# Shaping a nanobody against sterol carrier protein 2

The target is a putative sterol carrier protein 2 from Ciliophora.

Target sequence: MALKSEKLFEQMTPFLAEKGKDLVTKIKAVYHFQVMKTKGGEVTTWTIDLKNGNGKVVKGAEGTPDCTFILLDDDVIALANRTLNPQQAFMNGKMKIKGNMSAATKFTPDLLPIMPKL

Starting nanobody, numbered sequentially rather than by an antibody scheme: EVQLVESGGGLVQPGGSLTLSCAASGSNIDILAMAWYRQAPGKKRELVAGIFVNDYKFYMDSVKGRFTISRDNAKNSVYLQMNSLRAEDTAVYYCTAVIKDPDTDKLRHYWGQGTLVTVSS

In silico complex, binder last:
Amino acid sequence: MALKSEKLFEQMTPFLAEKGKDLVTKIKAVYHFQVMKTKGGEVTTWTIDLKNGNGKVVKGAEGTPDCTFILLDDDVIALANRTLNPQQAFMNGKMKIKGNMSAATKFTPDLLPIMPKL
Amino acid sequence: EVQLVESGGGLVQPGGSLTLSCAASGSNIDILAMAWYRQAPGKKRELVAGIFVNDYKFYMDSVKGRFTISRDNAKNSVYLQMNSLRAEDTAVYYCTAVIKDPDTDKLRHYWGQGTLVTVSS
């Protein structure tokens, strides 16, 4: 069964077609999202490249990420719906962060609207 | 073992100020972030403000412009300057930290015991 977040990541392609160049200029980082339906379950990885070109999103682990976010599918949806605060998600363990913290902190609702409300 | 110790709570009048302090103790501490939560009577615990190891600071909307978070890396300490205090700021304030285990690289979440702030005339 497909993850709920798949539609969110697919919707990012047209979003980046419009906003990606500005985001690449501001962010200059490659992100991986490792998403699972249940804790310890099968991991689906998405790559959000905001370092190169006009930005892109692809399913799978492309390149070397500056930062990897690890969280449950339901929590990705909650972040996108703005019912879960990203800083709160990190502080209470719902979202794990590996890699460059400077890159991670650039991923905020005020600077990067890559998780639009669904 | 890591311990978080809060201090600075007390009774203050509306419009007043308090500074909360939290110190992390223990050996081999690799702190990635520290934050303050609060819990008012009958309410759920809520995030207030925090600071990451790279000095990125964040505040919830209810406290932006009134509260300022800062840290002292040499003392593994975080401070919350609370200005223009209101009755709704009355709560037990808890310090929390996300610390990377140097042996396993796993992240551990620690909580202090809390310090009471009462804003009342």

Every structure and every effect on binding described here is a computed prediction, not a measurement.

## The CDR2 edge and the CDR3 loop

The first variant makes the change p.Tyr56Trp in the binder's CDR2, where the tyrosine rests against target Thr105. It is predicted to render the binder far less potent. The model cannot settle on a bound arrangement, perhaps because the larger indole does not fit here. The starting design remains the incumbent, the design to beat.

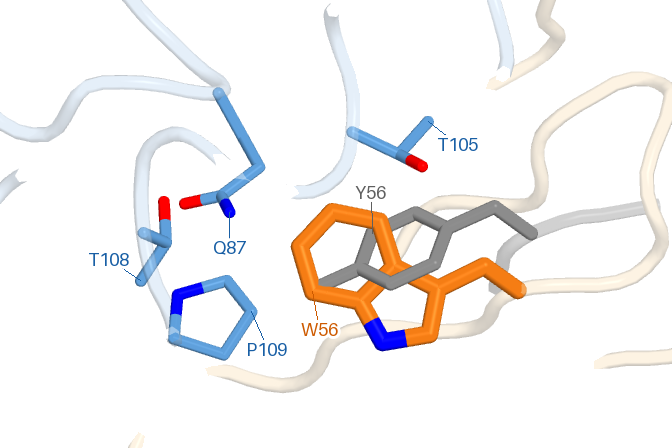
The p.Tyr56Trp change, with the old side chain in gray, the new one in orange, and target residues including Gln87 and Thr105 in blue. These views use one predicted model apiece and draw its polar contacts as dashes; only those that persist from model to model count as bonds in the text.

In p.Asn54Tyr + p.Thr96Trp, the binder gives up an asparagine that hydrogen-bonds to target Thr105 and a CDR3 threonine that grazes target Met91. The prediction is a large regression from the incumbent. No reliable complex emerges. Either bulky ring could crowd the interface, and the pair is dropped.

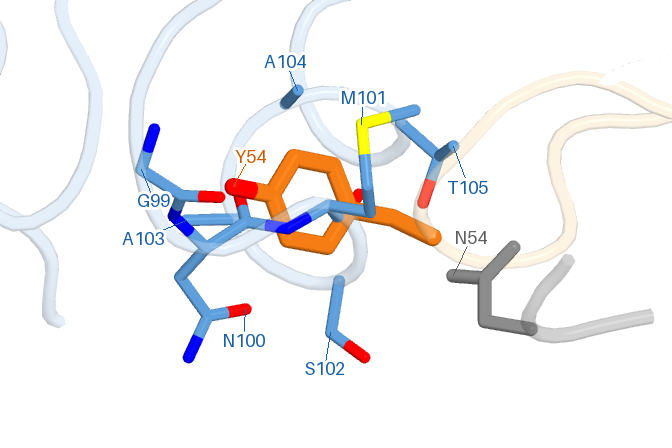
The p.Asn54Tyr change, overlaid on the earlier design's pose, near target Met101, Ser102 and Thr105.

Both changes in p.Lys100Arg + p.Leu107Glu lie in CDR3, where the lysine has no stable partner and the leucine leans on target Phe90. Together they yield a binder predicted to be tighter, which becomes the incumbent. Binder Glu107 lies against target Lys96 and hydrogen-bonds to the backbone of target Ile97, while binder Arg100 just reaches target Gly99. Elsewhere, binder Leu32 meets target Phe90, and binder Tyr37 hydrogen-bonds to target Asn92. A carboxylate plausibly suits this lysine-bearing strand, although neither change can claim the gain alone.

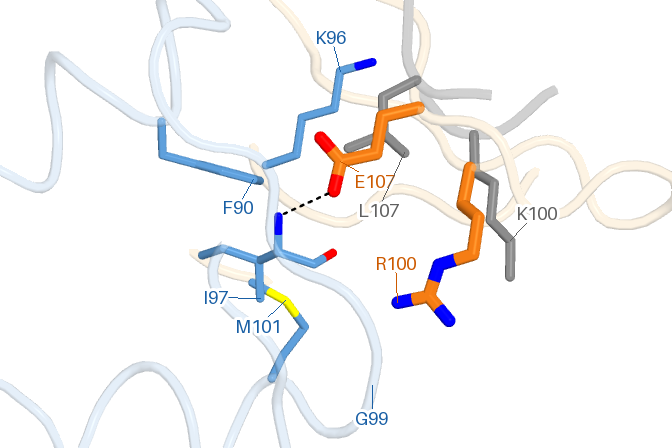
The p.Lys100Arg + p.Leu107Glu changes with target Phe90, Lys96, Ile97 and Gly99.

## Contacts with the target's helices

The variant p.Val53Ile + p.Val98Thr alters a CDR2 valine touching target Met101 and a CDR3 valine touching target Phe90 and Met91. Predicted affinity goes down, so the incumbent stays. Binder Ile53 still reaches the target's Met101, but binder Thr98 keeps only the Phe90 contact. Placing a hydroxyl against a nonpolar patch is a likely cost, though the isoleucine may contribute.

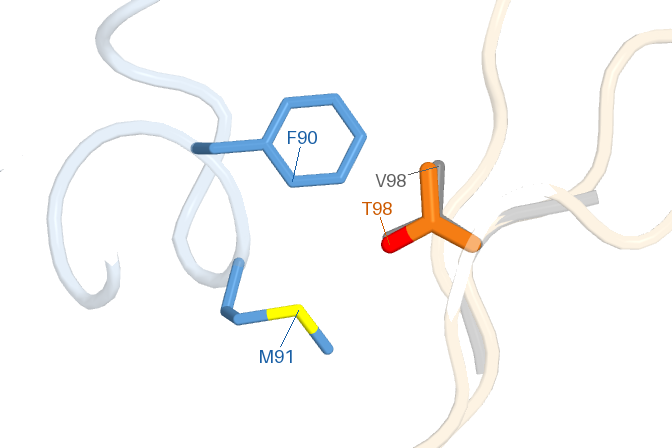
The p.Val98Thr change beside target Phe90 and Met91.

Next, p.Phe58Asn + p.Thr96Ile replaces a CDR2 ring lying against target Gln87 and the threonine at the fringe of target Met91. In the model, this renders the binder much less potent, and it is set aside. Binder Asn58 still meets target Gln87, and binder Ile96 presses on target Met91. Binder His109 gains contact with target Asn92 and hydrogen bonds to the target backbone at Phe90 and Gly93, while binder Tyr37 loses its bond to Asn92. The added contacts may fail to offset the lost aromatic surface, or may reflect crowding by the isoleucine.

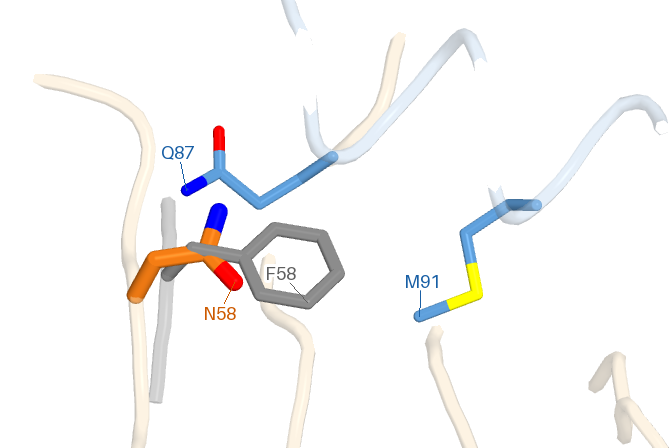
The p.Phe58Asn change with target Gln87 and Met91.

The single change p.Asn54Asp puts a charge on the CDR2 side chain that hydrogen-bonds to target Thr105. The computed result is an improvement on the incumbent, and it is carried forward. The aspartate keeps that bond and adds contact with target Ser102. Nearly the same size as asparagine but a stronger hydrogen-bond acceptor, it probably suits these two hydroxyl-bearing helix residues.

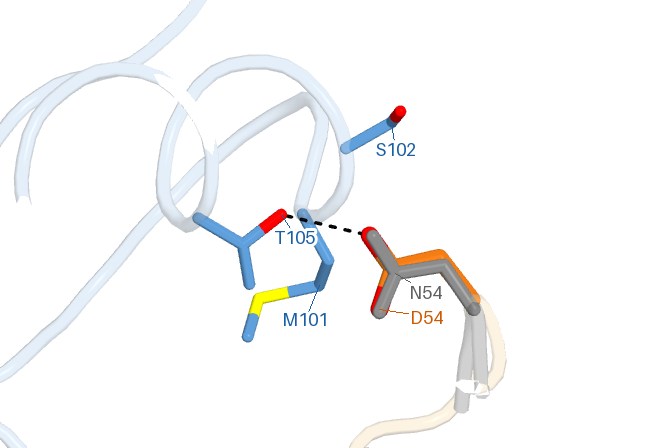
The p.Asn54Asp change with target Met101, Ser102 and Thr105.

With p.Phe52Ser + p.His109Gly, two binder rings are removed. Phe52 in CDR2 sits among target Gln87, Phe90, Met101 and Thr105, while His109 in CDR3 touches target Met91 and hydrogen-bonds to its backbone. The pair is expected to yield a far looser binder and is discarded. The model finds no convincing placement. Losing the central phenyl ring could leave a cavity, but that cost cannot be separated from the loss of the histidine.

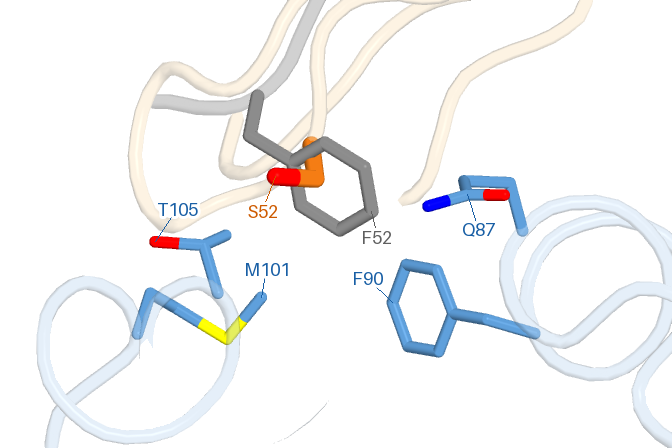
The p.Phe52Ser change, overlaid on the earlier design's pose, among target Gln87, Phe90, Met101 and Thr105.

## CDR2 along target Met101 to Thr105

The change p.Val53Ser puts a small polar residue where the binder's valine meets target Met101. Predicted affinity stays about level, and the incumbent is retained. Serine only brushes the methionine, which suggests that close packing here contributes little.

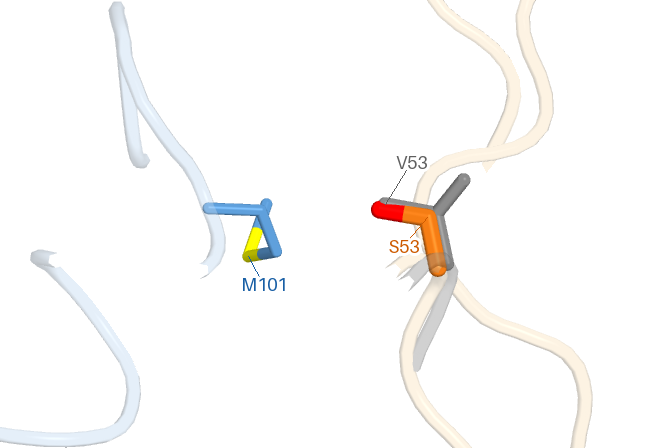
The p.Val53Ser change beside target Met101.

In p.Asp54Leu + p.Thr96Leu, leucines replace the aspartate that engages target Ser102 and Thr105 and the threonine that skims target Met91. This is predicted to render the binder far less potent, and neither is kept. The bound arrangement is uncertain. A leucine side chain cannot supply the aspartate's hydrogen bond, but bulk at binder position 96 is also suspect: tryptophan, isoleucine and leucine there all accompany large losses, always alongside another change.

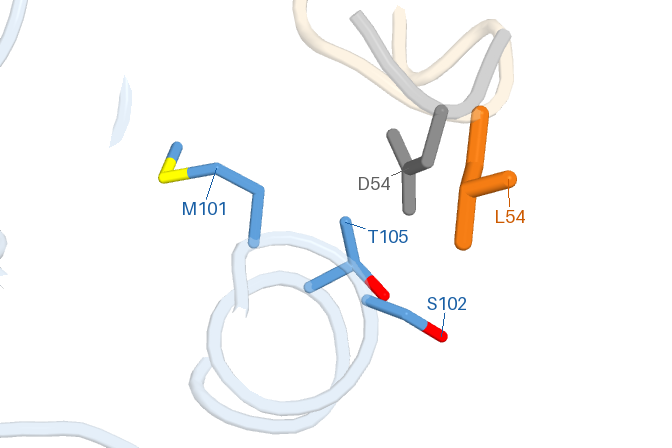
The p.Asp54Leu change with target Met101, Ser102 and Thr105.

The variant p.Tyr56Val shortens the binder side chain resting on target Thr105. It is a modelled improvement on the incumbent and takes its place. Valine preserves the contact, and binder Phe58 now also reaches target Met91. Taken with the tryptophan result, this suggests that a compact residue lets the neighboring part of CDR2 seat better.

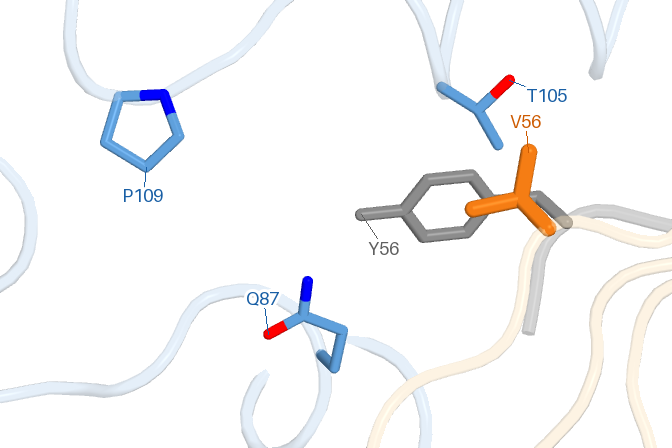
The p.Tyr56Val change with target Gln87, Thr105 and Pro109.

## Around target Met91 and Met101

In CDR1, p.Ala35Pro replaces an alanine tucked against target Met91. It yields a much looser binder in the prediction, so alanine stays. Proline still touches the methionine, but the surrounding binder residues rearrange: Tyr37 and Val98 lose contact with it, while Leu47 and Phe52 gain contact. Binder Arg100 also shifts its hydrogen bond from the backbone of target Gly99 to that of Ile97. Proline, rigid and lacking a backbone NH, may distort the strand that supports this pocket.

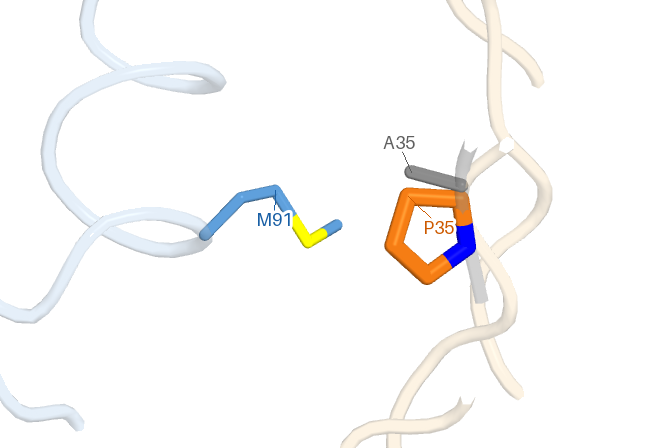
The p.Ala35Pro change beside target Met91.

The change p.Val53Tyr introduces a large ring where the binder's valine contacts target Met101. Computed affinity falls sharply, and the incumbent stands. Tyrosine finds no lasting partner, and binder Glu107 no longer rests on target Lys96. Since serine is tolerated, the likely problem is excess bulk rather than the missing methionine contact.

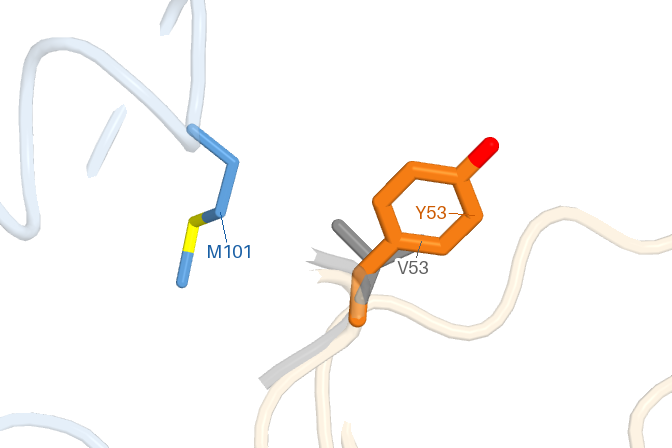
The p.Val53Tyr change with target Met101.

With p.Phe58His, a smaller, more polar ring replaces the one spanning target Gln87 and Met91. This is expected to render the binder far less potent, and phenylalanine is retained. Histidine holds only the Gln87 contact. Binder Phe52 trades target Met101 and Thr105 for Met91, and binder Asp54 moves its hydrogen bond from target Thr105 to Ser102. The phenyl ring at position 58 thus appears to keep CDR2 aligned, which also fits the earlier asparagine variant.

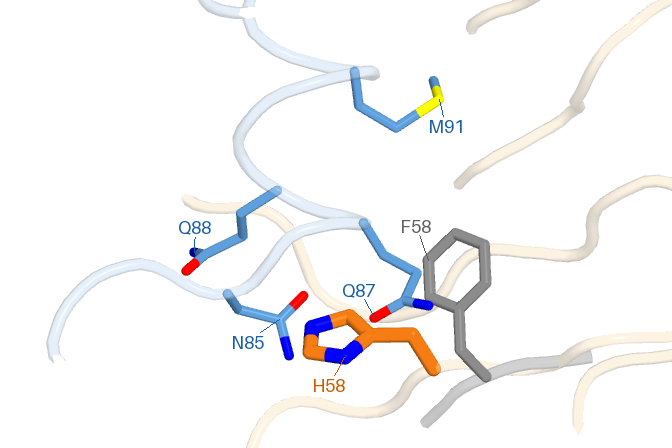
The p.Phe58His change with target Asn85, Gln87, Gln88 and Met91.

## CDR3 between the target's helix and strand

The pair p.Val53Ser + p.Arg108Leu changes the valine on target Met101 and a CDR3 arginine with no persistent target contact. The prediction is an improvement on the incumbent, and both changes are carried forward. Serine again only skims the methionine, and leucine has no stable partner either. However, binder Asp105 forms a salt bridge with target Lys98, and binder Arg100 bonds to the backbone of target Ile97 instead of Gly99. The changed residues' own contacts do not explain the gain, which may come from an indirect adjustment of CDR3.

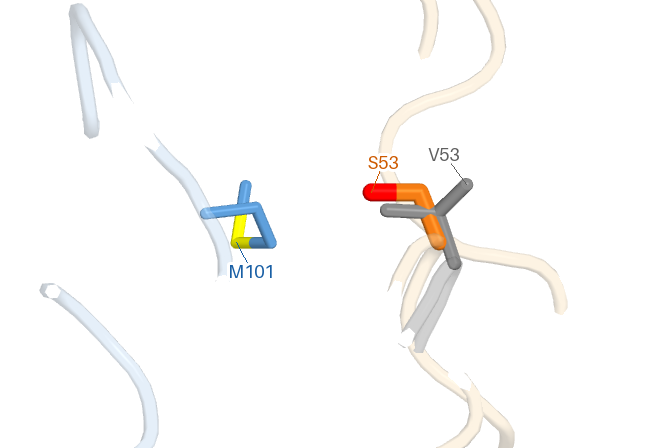
The p.Val53Ser change next to target Met101.

In p.Val98His + p.Asp105Gln, the binder exchanges the valine on target Phe90 and Met91 and the aspartate paired with target Lys98. The modelled result is a far looser binder, which is not pursued. Histidine touches both of the valine's partners, but glutamine holds no steady contact. Binder Tyr37 replaces binder His109 in bonding to the backbone of target Met91, binder Leu47 leaves target Gln87, and binder Arg100 returns to target Gly99. Both the lost salt bridge and a larger polar group on the nonpolar patch are plausible causes.

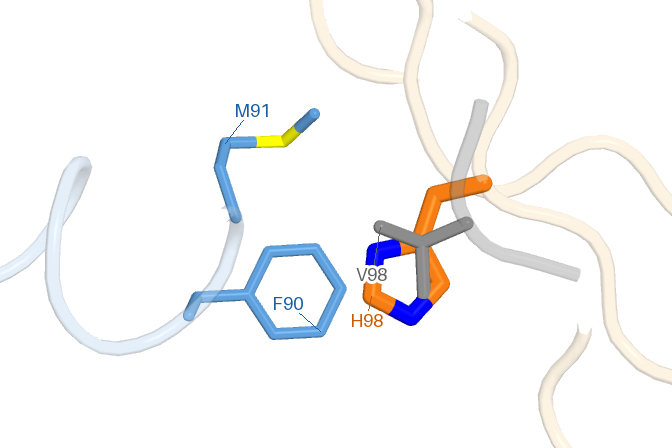
The p.Val98His change with target Phe90 and Met91.

The change p.Arg100Ile removes the binder arginine that hydrogen-bonds to the backbone of target Ile97. Predicted affinity drops, so arginine stays. The new side chain makes only glancing contact with that residue, while binder Asp54 gains contact with target Met101. A hydrocarbon side chain probably cannot replace the polar link to the strand.

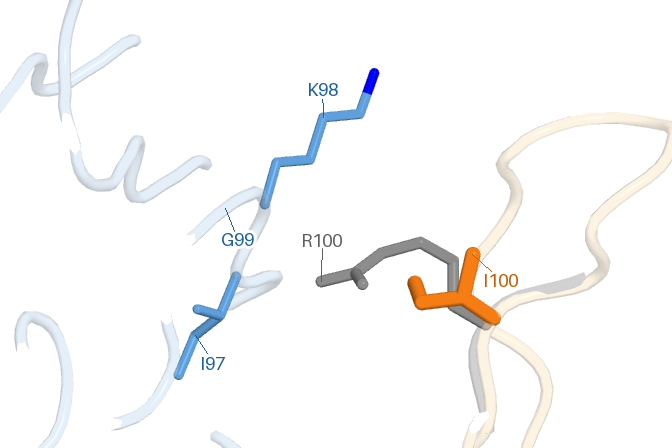
The p.Arg100Ile change with target Ile97, Lys98 and Gly99.

The variant p.Phe58Leu + p.His109Gln replaces the ring on target Gln87 and Met91 and the histidine bonded to that methionine's backbone. It is computed to render the binder much less potent and is dropped. No dependable structure is obtained. Leucine may lack the flat surface that position 58 seems to need, and glutamine may not reproduce the histidine's geometry, but their effects cannot be separated.

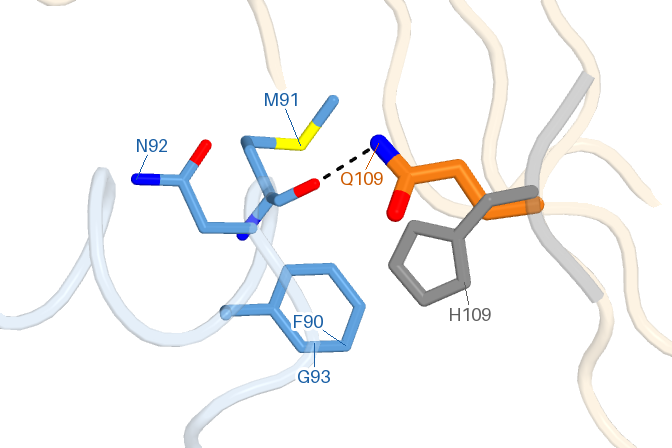
The p.His109Gln change with target Phe90, Met91, Asn92 and Gly93.

The change p.Arg100Asp reverses the charge of the binder residue bonded to the backbone of target Ile97. The prediction is essentially no change from the incumbent, which is kept. Aspartate forms a salt bridge with target Lys98, and binder Asp54 again picks up target Met101. One polar link to the strand apparently substitutes for another, an option isoleucine lacks.

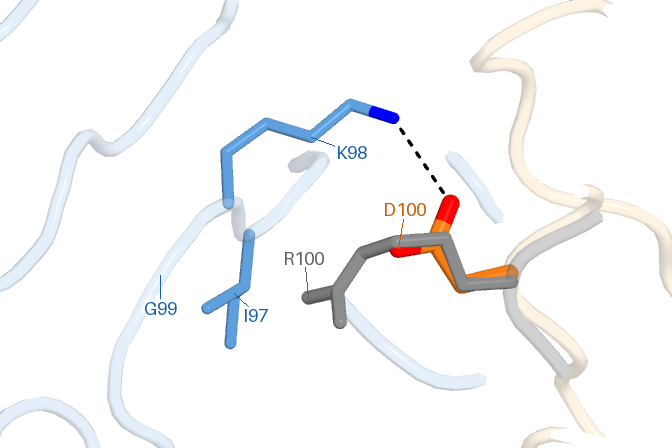
The p.Arg100Asp change with target Ile97, Lys98 and Gly99.

## The interface as a whole

The best design carries p.Val53Ser + p.Asn54Asp + p.Tyr56Val + p.Lys100Arg + p.Leu107Glu + p.Arg108Leu. It is predicted to bind far better than the starting nanobody, and its interface is modelled with confidence.

Final sequence: EVQLVESGGGLVQPGGSLTLSCAASGSNIDILAMAWYRQAPGKKRELVAGIFSDDVKFYMDSVKGRFTISRDNAKNSVYLQMNSLRAEDTAVYYCTAVIRDPDTDKELHYWGQGTLVTVSS

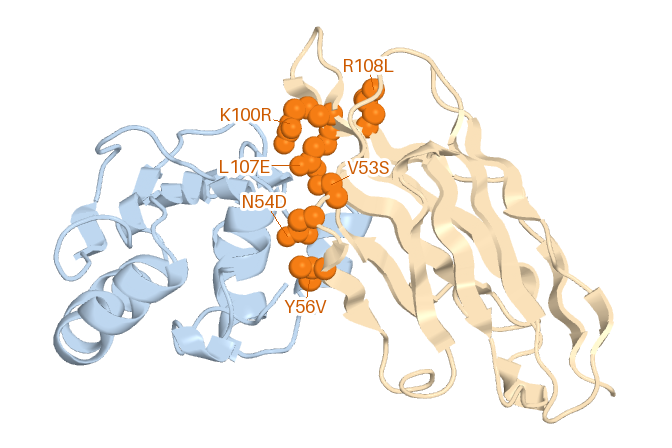
The whole final complex, with the target in pale blue, the binder in pale orange, and side chains that differ from the start as orange spheres.

The predictions favor a closely fitted, largely nonpolar center around target Gln87, Phe90, Met91 and Met101. The binder supplies it with rings at Tyr37, Phe52 and Phe58, compact side chains at Ala35 and Val98, and flanking Leu32 and Leu47, while its His109 bonds to the target backbone. Single changes support keeping Ala35 and Phe58; the case for Phe52, Val98 and His109 rests on contacts and paired changes.

Along the target helix bearing Ser102 and Thr105, the predictions favor short binder residues: serine or valine at 53, the hydrogen-bond acceptor aspartate at 54, and valine at 56. Against the target strand from Lys96 to Lys98, they favor charged CDR3 partners, with arginine or aspartate at 100 and, less directly supported, Asp105 and Glu107. Binder Leu108 is retained without a clear contact role.

The changes to avoid in the binder, by these predictions, are proline at 35, tyrosine at 53, tryptophan at 56, loss of the phenyl ring at 58 and a nonpolar residue such as isoleucine at 100. Paired changes also caution against bulky residues at 54 or 96 and polar ones at 98.